# Reading a nanobody interface with an Aeromonas head-tail joining protein

The starting design is a 120-residue nanobody modelled against a head-tail joining protein from Aeromonas, possibly just one domain of it. All structures and binding changes here come from computer prediction, with nothing measured at the bench.

Target: MQISARKLSGEPATYTPKQGDPYPVTAFLAAENVMVGARSEPRHQIDLILPELVPPFARQGDQITLRGRQYRIDGLLEGSDNGTTLRVMVV

Starting nanobody: QVQLQESGGGLVQAGGSLRLSCAASGRTSSIQIMAWFRQTPGKEREFVAAILWKSGSPLYADSVKGRLTISRGNAKNTVSLQMNVLKPDDTAVYYCAALSWTPSGDSLYWGQGTQVTVSS

This is the structural model for those sequences.
Amino acid sequence: MQISARKLSGEPATYTPKQGDPYPVTAFLAAENVMVGARSEPRHQIDLILPELVPPFARQGDQITLRGRQYRIDGLLEGSDNGTTLRVMVV
Amino acid sequence: QVQLQESGGGLVQAGGSLRLSCAASGRTSSIQIMAWFRQTPGKEREFVAAILWKSGSPLYADSVKGRLTISRGNAKNTVSLQMNVLKPDDTAVYYCAALSWTPSGDSLYWGQGTQVTVSS
């Protein structure tokens, strides 16, 4: 039982660090079009599996490609699912 | 800025235990993750353990799982690493790290390190 329930519901994605080669990850699109302020562009929330990250940090400016769309990380939210997942805010 | 100060390193026999501590000071309200890394001469720093700061949720490297425990410390803005059943391969400089998010971006801060030496 090494896979959290969130990982079972996740999809194949690609994590592209600002420095380094892209690598495959599991991602879950947890929320779409979350409004931040009246004039901000919509944000989205993506869950990542921390052990899949190298190192196990998500950094501002890193990209996630999910379902053919590129997202850029601009915030970290609190992790969930027994500490094996991390929710990030993306644009 | 965030400043990190490690303590608790030392010399211990194989099978023994040590408890490392790291205190954060400065602009600590922006810390999202605190972590421990270790490094031996000639190698890259190796991830050991991390804790999500608000939830207290831990994450471990496979090589230390079951032997090391990361937790928030008793003092404000501290993290601890309880190290049990130590092996000679655990000999390294242990660095505390903090990932901080500010309006100007994220930053990864490092302490100066504390030496752990495990003799056989």
């Amino acid at each position: 039982m090494q896979i959290s329930a969130r990982k079972l519901s996740g999809e194949p994605a690609t994590y592209t660090p600002k420095q380094g080669d892209p690598y495959p990850v599991t991602a879950f699109l947890a929320a779409e079009n979350v409004m931040v302020g009246a004039r901000s562009e919509p944000r989205h929330q993506i869950d990542l599996i921390l052990p899949e990250l190298v190192p196990p940090f998500a950094r501002q400016g890193d990209q996630i490609t999910l379902r053919g769309r590129q997202y850029r990380i601009d915030g970290l939210l609190e992790g969930s699912d027994n500490g094996t997942t991390l929710r990030v805010m993306v644009v | 800025q965030v400043q990190l100060q490690e303590s608790g390193g030392g010399l211990v026999q194989a099978g023994g235990s040590l408890r490392l501590s790291c205190a954060a000071s400065g602009r600590t309200s922006s810390i999202q993750i605190m972590a421990w890394f270790r490094q031996t001469p000639g190698k890259e720093r190796e991830f050991v353990a991390a804790i999500l700061w608000k939830s207290g949720s831990p994450l471990y490297a496979d090589s230390v799982k079951g032997r090391l425990t990361i937790s928030r410390g008793n003092a404000k803005n501290t993290v601890s690493l309880q190290m049990n059943v130590l092996k000679p391969d655990d000999t390294a400089v242990y660095y505390c790290a903090a990932l901080s998010w500010t309006p100007s971006g994220d930053s990864l801060y490092w302490g100066q390190g504390t030496q752990v030496t495990v003799s056989s």

Residues are numbered sequentially along each chain, without an antibody numbering scheme. The binder's I33, A35, F37, L99 and L108 surround the target's loop residue F57. In CDR2, the binder's L52 and L59 meet target L50 and its surroundings. In CDR3, W101 lies across target R59, Q60 and I73 through L76, while D106 forms a salt bridge with target R59.

Each mutant is built on and compared with the template, meaning the best design so far.

## 1. G105->A

The binder's G105, in CDR3, only grazes target Q60. With alanine there, predicted affinity falls.

The mutant has no reliable placement on the target. Glycine allows backbone angles that other residues resist, so even a methyl group may disturb the loop beside D106.

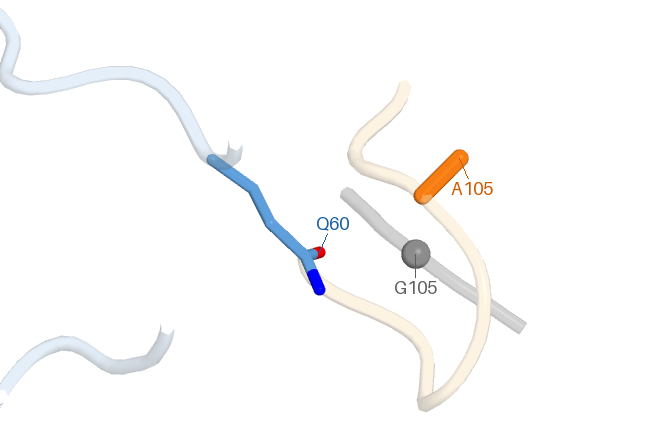
G105->A near target Q60, with the old side chain in gray, the new one in orange and target residues in blue. In every panel, a dashed line is a polar contact in that particular model; the discussion ignores those that don't recur across predictions.

## 2. Q32->K

Q32, in the binder's CDR1, rests against the target's strand residue L76. The lysine mutant is a better predicted binder and becomes the template.

K32 touches the same leucine, so the contacts don't explain the gain. Its positive charge might suit the nearby acidic target residues, but no salt bridge appears.

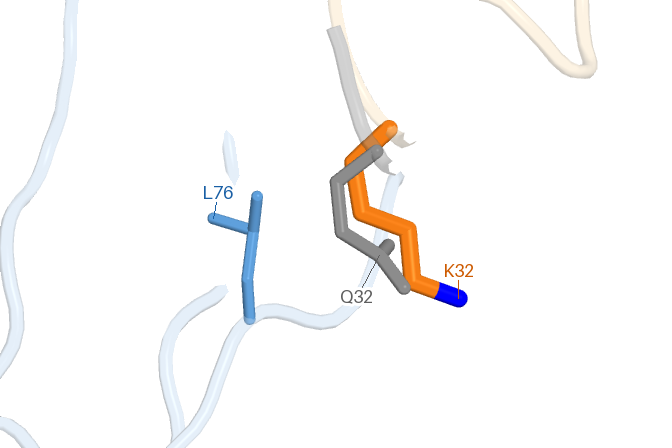
Q32->K beside target L76.

## 3. L99->I

The binder's L99, in CDR3, contacts target F57 and R59. Swapping it for its isomer is computed to be strongly unfavorable.

No dependable complex emerges. Isoleucine is about as hydrophobic as leucine but branches next to the backbone, which suggests a problem of shape.

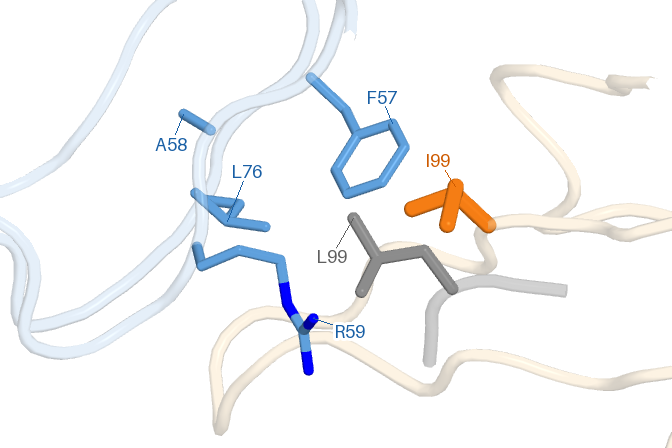
L99->I with target F57, A58, R59 and L76.

## 4. W101->F

The binder's W101 spreads over target R59, Q60, I73, D74, G75 and L76. With phenylalanine in its place, computed binding goes down sharply.

The docking becomes uncertain. Phenylalanine remains aromatic, but its smaller ring probably cannot cover the surface that the indole spans.

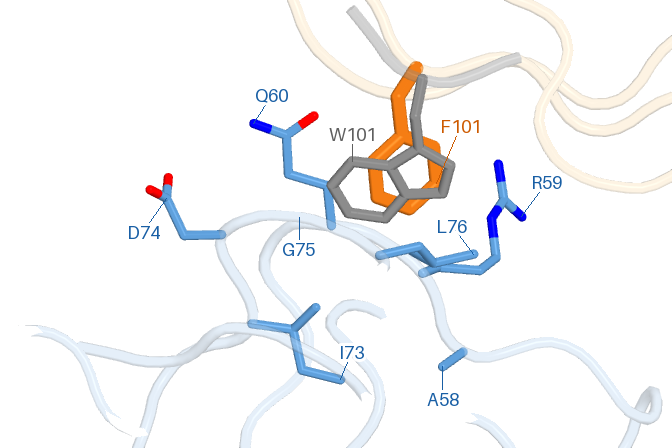
W101->F facing target R59, Q60 and I73 through L76.

## 5. W101->T

The same binder tryptophan, lying between target R59 and L76, now becomes a small polar residue. The predicted effect is strongly negative.

Again the binder finds no convincing position. Taken with the phenylalanine result, this suggests that the patch needs a large, flat side chain.

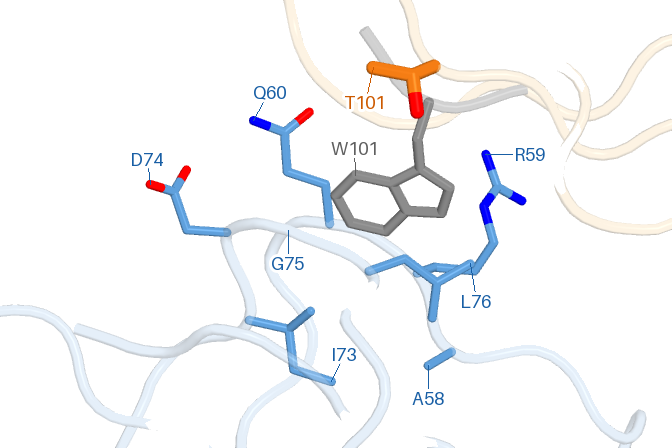
W101->T laid onto the template's pose, with target R59, Q60 and I73 through L76.

## 6. L99->M

Methionine replaces the binder leucine that touches target F57 and R59. This mutant is a poorer predicted binder, though the loss is smaller than with isoleucine.

M99 keeps both partners. An unbranched chain seems easier to accommodate than one branched at the backbone, but the contacts don't show why it trails leucine.

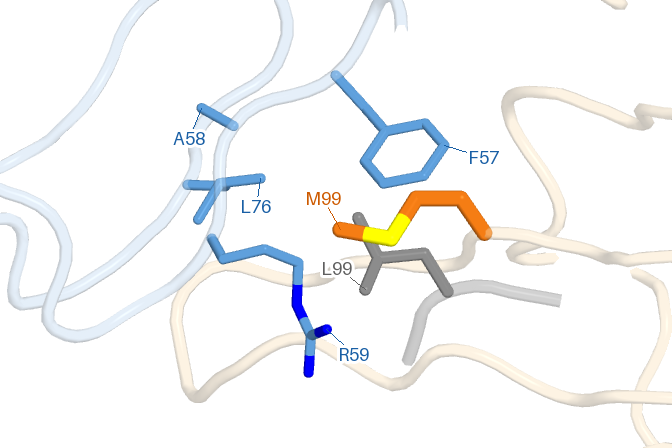
L99->M with target F57, A58, R59 and L76.

## 7. I33->M

In the template, the binder's CDR1 residue I33 leans on target F57. Predicted affinity falls with methionine.

M33 still meets F57 and also reaches target L50, so extra contact is no guarantee of a gain. The compact, less flexible isoleucine may simply fit the ring better.

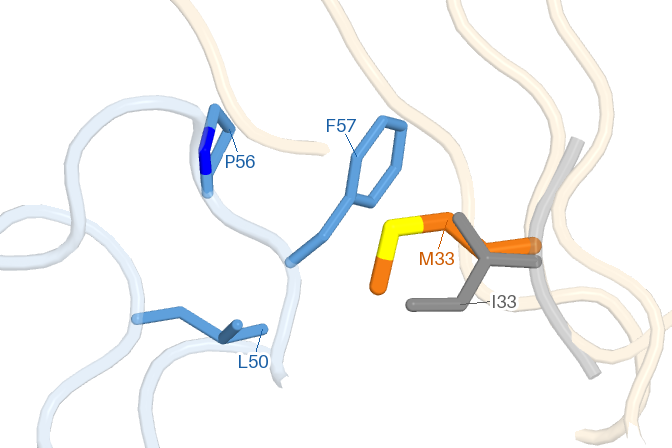
I33->M near target L50, P56 and F57.

## 8. L99->Q

The binder's L99, against target F57 and R59, is exchanged for a polar amide. Computed binding goes up, and this mutant becomes the template, carrying K32 and Q99.

Q99 stays on F57 and hydrogen-bonds to the backbone of target A58. The binder's L108 picks up contact with target R59, while W101 loses target I73 and D106 no longer nestles against target Q60. The hydrogen bond is the likely benefit: glutamine is slender like methionine, but can also satisfy a polar backbone group beside the hydrophobic ring.

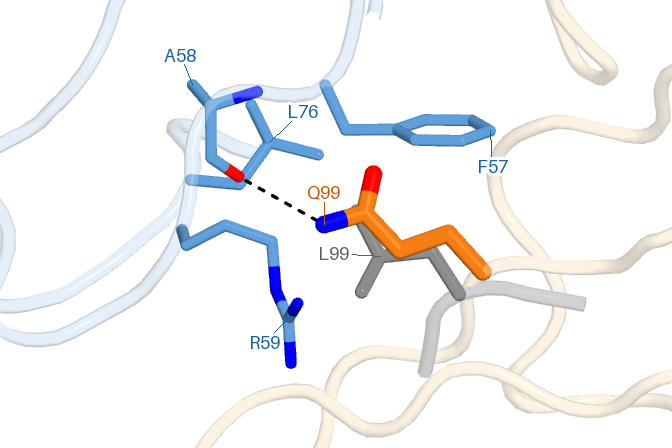
L99->Q with target F57, A58, R59 and L76.

## 9. P58->G, G105->F and D106->N

The binder's P58, in CDR2, brushes target T84, and G105 brushes target Q60. Its D106 holds the salt bridge to target R59 and a hydrogen bond to the Q60 backbone. Together, the substitutions are computed to be strongly unfavorable.

The complex is no longer modelled reliably. Lost charge, added bulk in CDR3 and a looser CDR2 could each contribute, and this mutant cannot separate them.

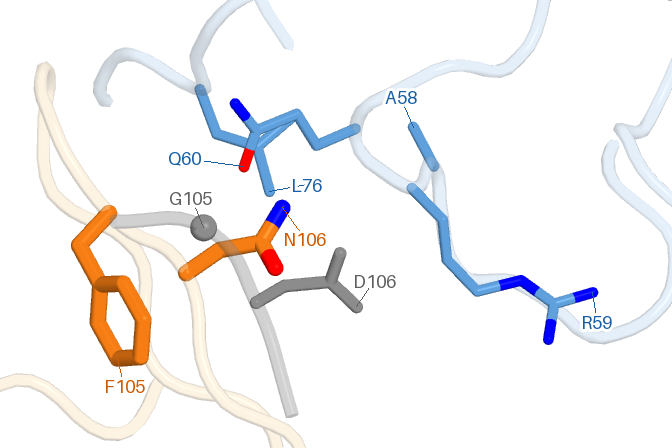
D106->N and G105->F with target A58, R59, Q60 and L76.

## 10. G105->D

The binder's G105, at the fringe of target Q60, becomes an acid on its own. Predicted affinity falls steeply.

D105 makes only the same glancing contact, while its neighbor D106 loses its close fit against target R59 and its hydrogen bond to the Q60 backbone. As with alanine, a side chain here probably distorts the loop, and adjacent negative charges may add strain.

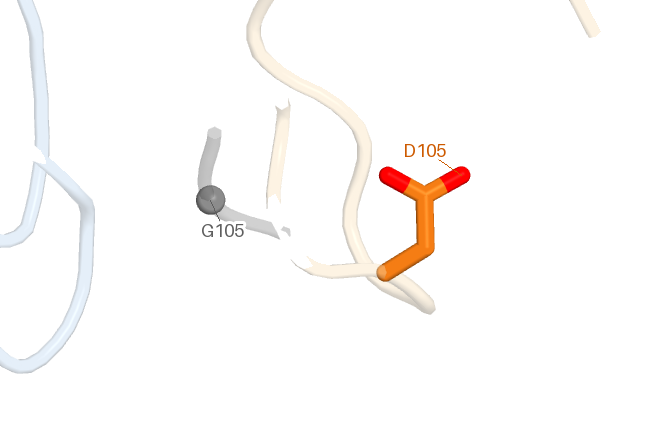
G105->D with the old binder laid onto the new pose, and no target residue close enough to be drawn.

## 11. S57->N, L59->H and W101->T

In the binder's CDR2, S57 touches target G83, and L59 touches target L50 and P56. Its W101 covers target R59, Q60, G75 and L76. The combination is a much poorer predicted binder.

It yields no trustworthy arrangement. W101->T alone was very costly on an earlier template and could account for this, leaving the CDR2 substitutions unjudged.

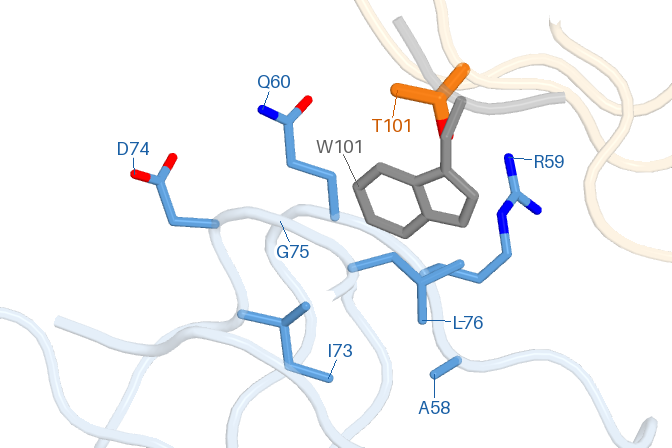
W101->T laid onto the template's pose, with target R59, Q60 and I73 through L76.

## 12. P103->R

The binder's P103, in CDR3, has no consistent contact with the target. With arginine, computed binding is essentially unchanged, and the template stays.

R103 finds no lasting partner either. The position probably faces solvent, where a long charged chain has little to gain or disrupt.

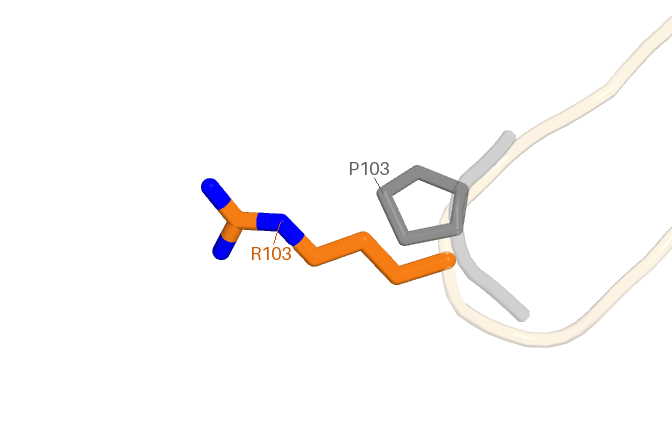
P103->R, with no target residue close enough to be drawn.

## 13. I33->T, W101->N and G105->N

These substitutions replace the binder's I33 on target F57, W101 on the patch around target L76, and G105 near target Q60. The predicted effect is negative and large.

The binding mode is left unresolved. All three positions have already resisted other replacements, so the polar trio may do damage in several places, with no single culprit identifiable.

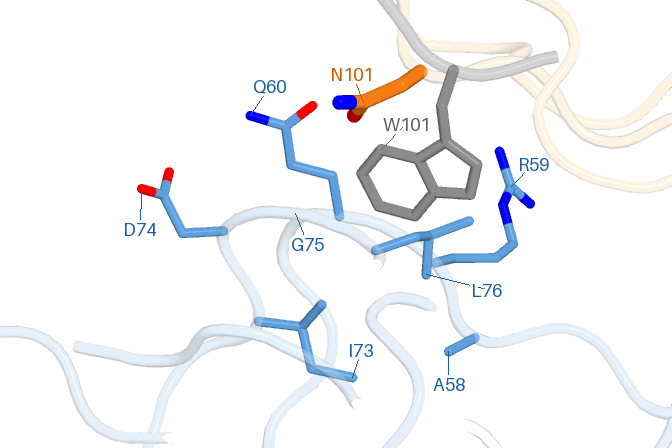
W101->N facing target R59, Q60 and I73 through L76.

## 14. D106->N

The binder's D106, paired with target R59 and bonded to the Q60 backbone, now changes by itself. Computed binding goes down sharply.

The mutant cannot be placed with any certainty. Asparagine keeps roughly the same shape and can still hydrogen-bond, so the missing charge is the likely cause. This substitution alone could also explain mutant 9.

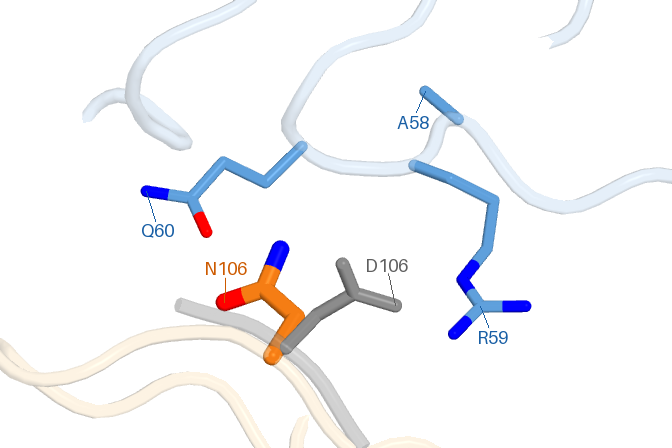
D106->N laid onto the template's pose, with target A58, R59 and Q60.

## 15. L52->A, Q99->N and L108->T

The binder's L52 contacts target L50 and D81, Q99 touches target F57 and bonds to the A58 backbone, and L108 meets target F57 and R59. Shortening all three makes predicted affinity fall a long way.

No well-defined complex results. Losing the leucines removes hydrophobic surface, and asparagine may be too short to reach A58, but these effects are not isolated.

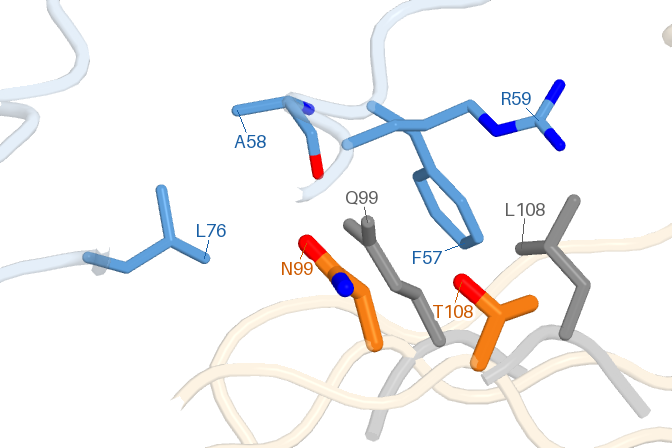
Q99->N and L108->T with target F57, A58, R59 and L76.

## 16. Q99->W

Tryptophan replaces the binder glutamine that sits on target F57 and hydrogen-bonds to target A58. The substitution is computed to be strongly unfavorable.

W99 touches target F57, A58, R59, L76 and L86, and the binder's W101 regains target I73. However, the A58 hydrogen bond disappears and the binder's L108 loses target R59. The bulky ring probably crowds a site better suited to a slim amide.

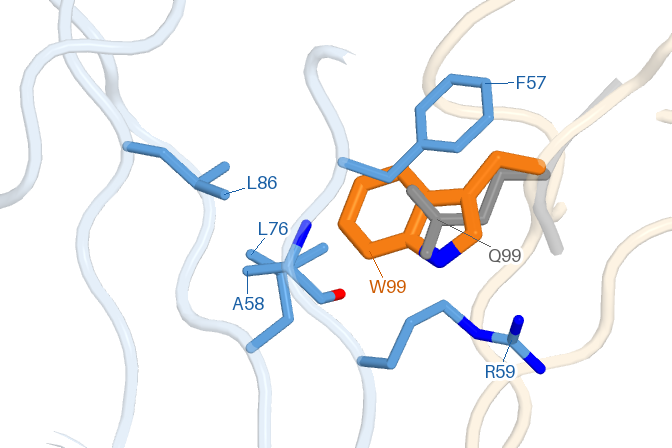
Q99->W with target F57, A58, R59, L76 and L86.

## 17. K32->A, S57->A and P58->T

The binder's K32 rests on target L76, S57 meets target G83, and P58 skims target T84. With all three replaced, the predicted effect is positive, and the mutant becomes the template.

A32 only grazes L76, while A57 and T58 keep their predecessors' contacts. The new interactions appear elsewhere: binder K54 hydrogen-bonds to the backbone of target G79 and, through its own backbone, to target D81, and binder F47 reaches target F57. Meanwhile, binder L59 loses target L50, and W101 loses target R59 and Q60.

Removing the proline may let CDR2 settle against the target's G79 to T84 loop, but none of the three substitutions can be credited individually.

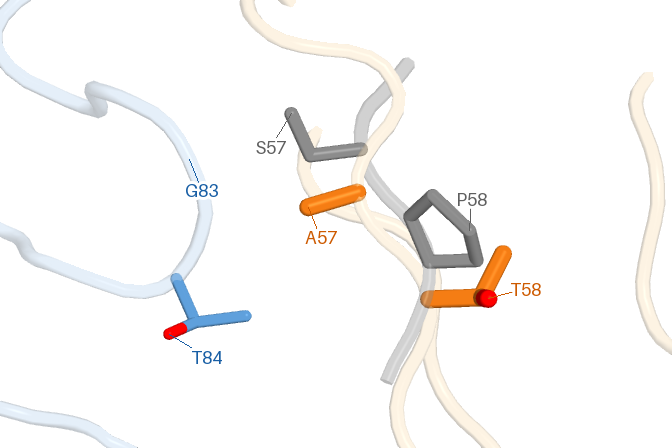
S57->A and P58->T beside target G83 and T84.

## The resulting design

Mutant 17 is the best overall, differing from the start by Q32->A, S57->A, P58->T and L99->Q. It is a far better predicted binder than the starting design, although its modelled interface is only moderately confident.

Final nanobody: QVQLQESGGGLVQAGGSLRLSCAASGRTSSIAIMAWFRQTPGKEREFVAAILWKSGATLYADSVKGRLTISRGNAKNTVSLQMNVLKPDDTAVYYCAAQSWTPSGDSLYWGQGTQVTVSS

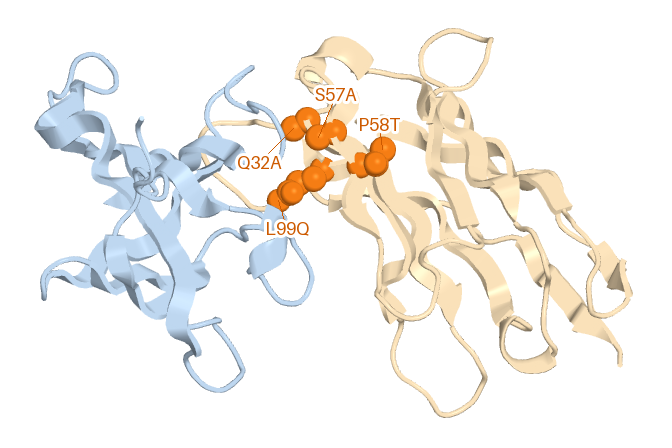
The whole final complex, with the target in pale blue, the binder in pale orange and side chains that differ from the start as orange spheres.

## What this target wants from a binder

The predictions favor a largely hydrophobic cradle around target F57, supplied by the binder's I33, A35, F37, F47 and L108. At its edge, binder position 99 does best with glutamine, which touches the ring and bonds to the target's A58 backbone. Isoleucine and tryptophan fit poorly there.

In CDR3, they also favor tryptophan at 101, finally lying on target L76 and E78, a negative charge at 106 for target R59, and glycine at 105. Position 103 tolerates arginine without benefit.

In CDR2, the best model keeps L52 and L59 against target L50 and P56 respectively, while binder K54 and S55 hydrogen-bond to the target loop around D81. That arrangement accompanies A32, A57 and T58, whose support comes only as a group.

The changes to avoid, by these predictions, are shrinking the binder's W101, neutralizing D106, giving position 105 a side chain, and lengthening I33 or enlarging Q99 merely to touch more of the target.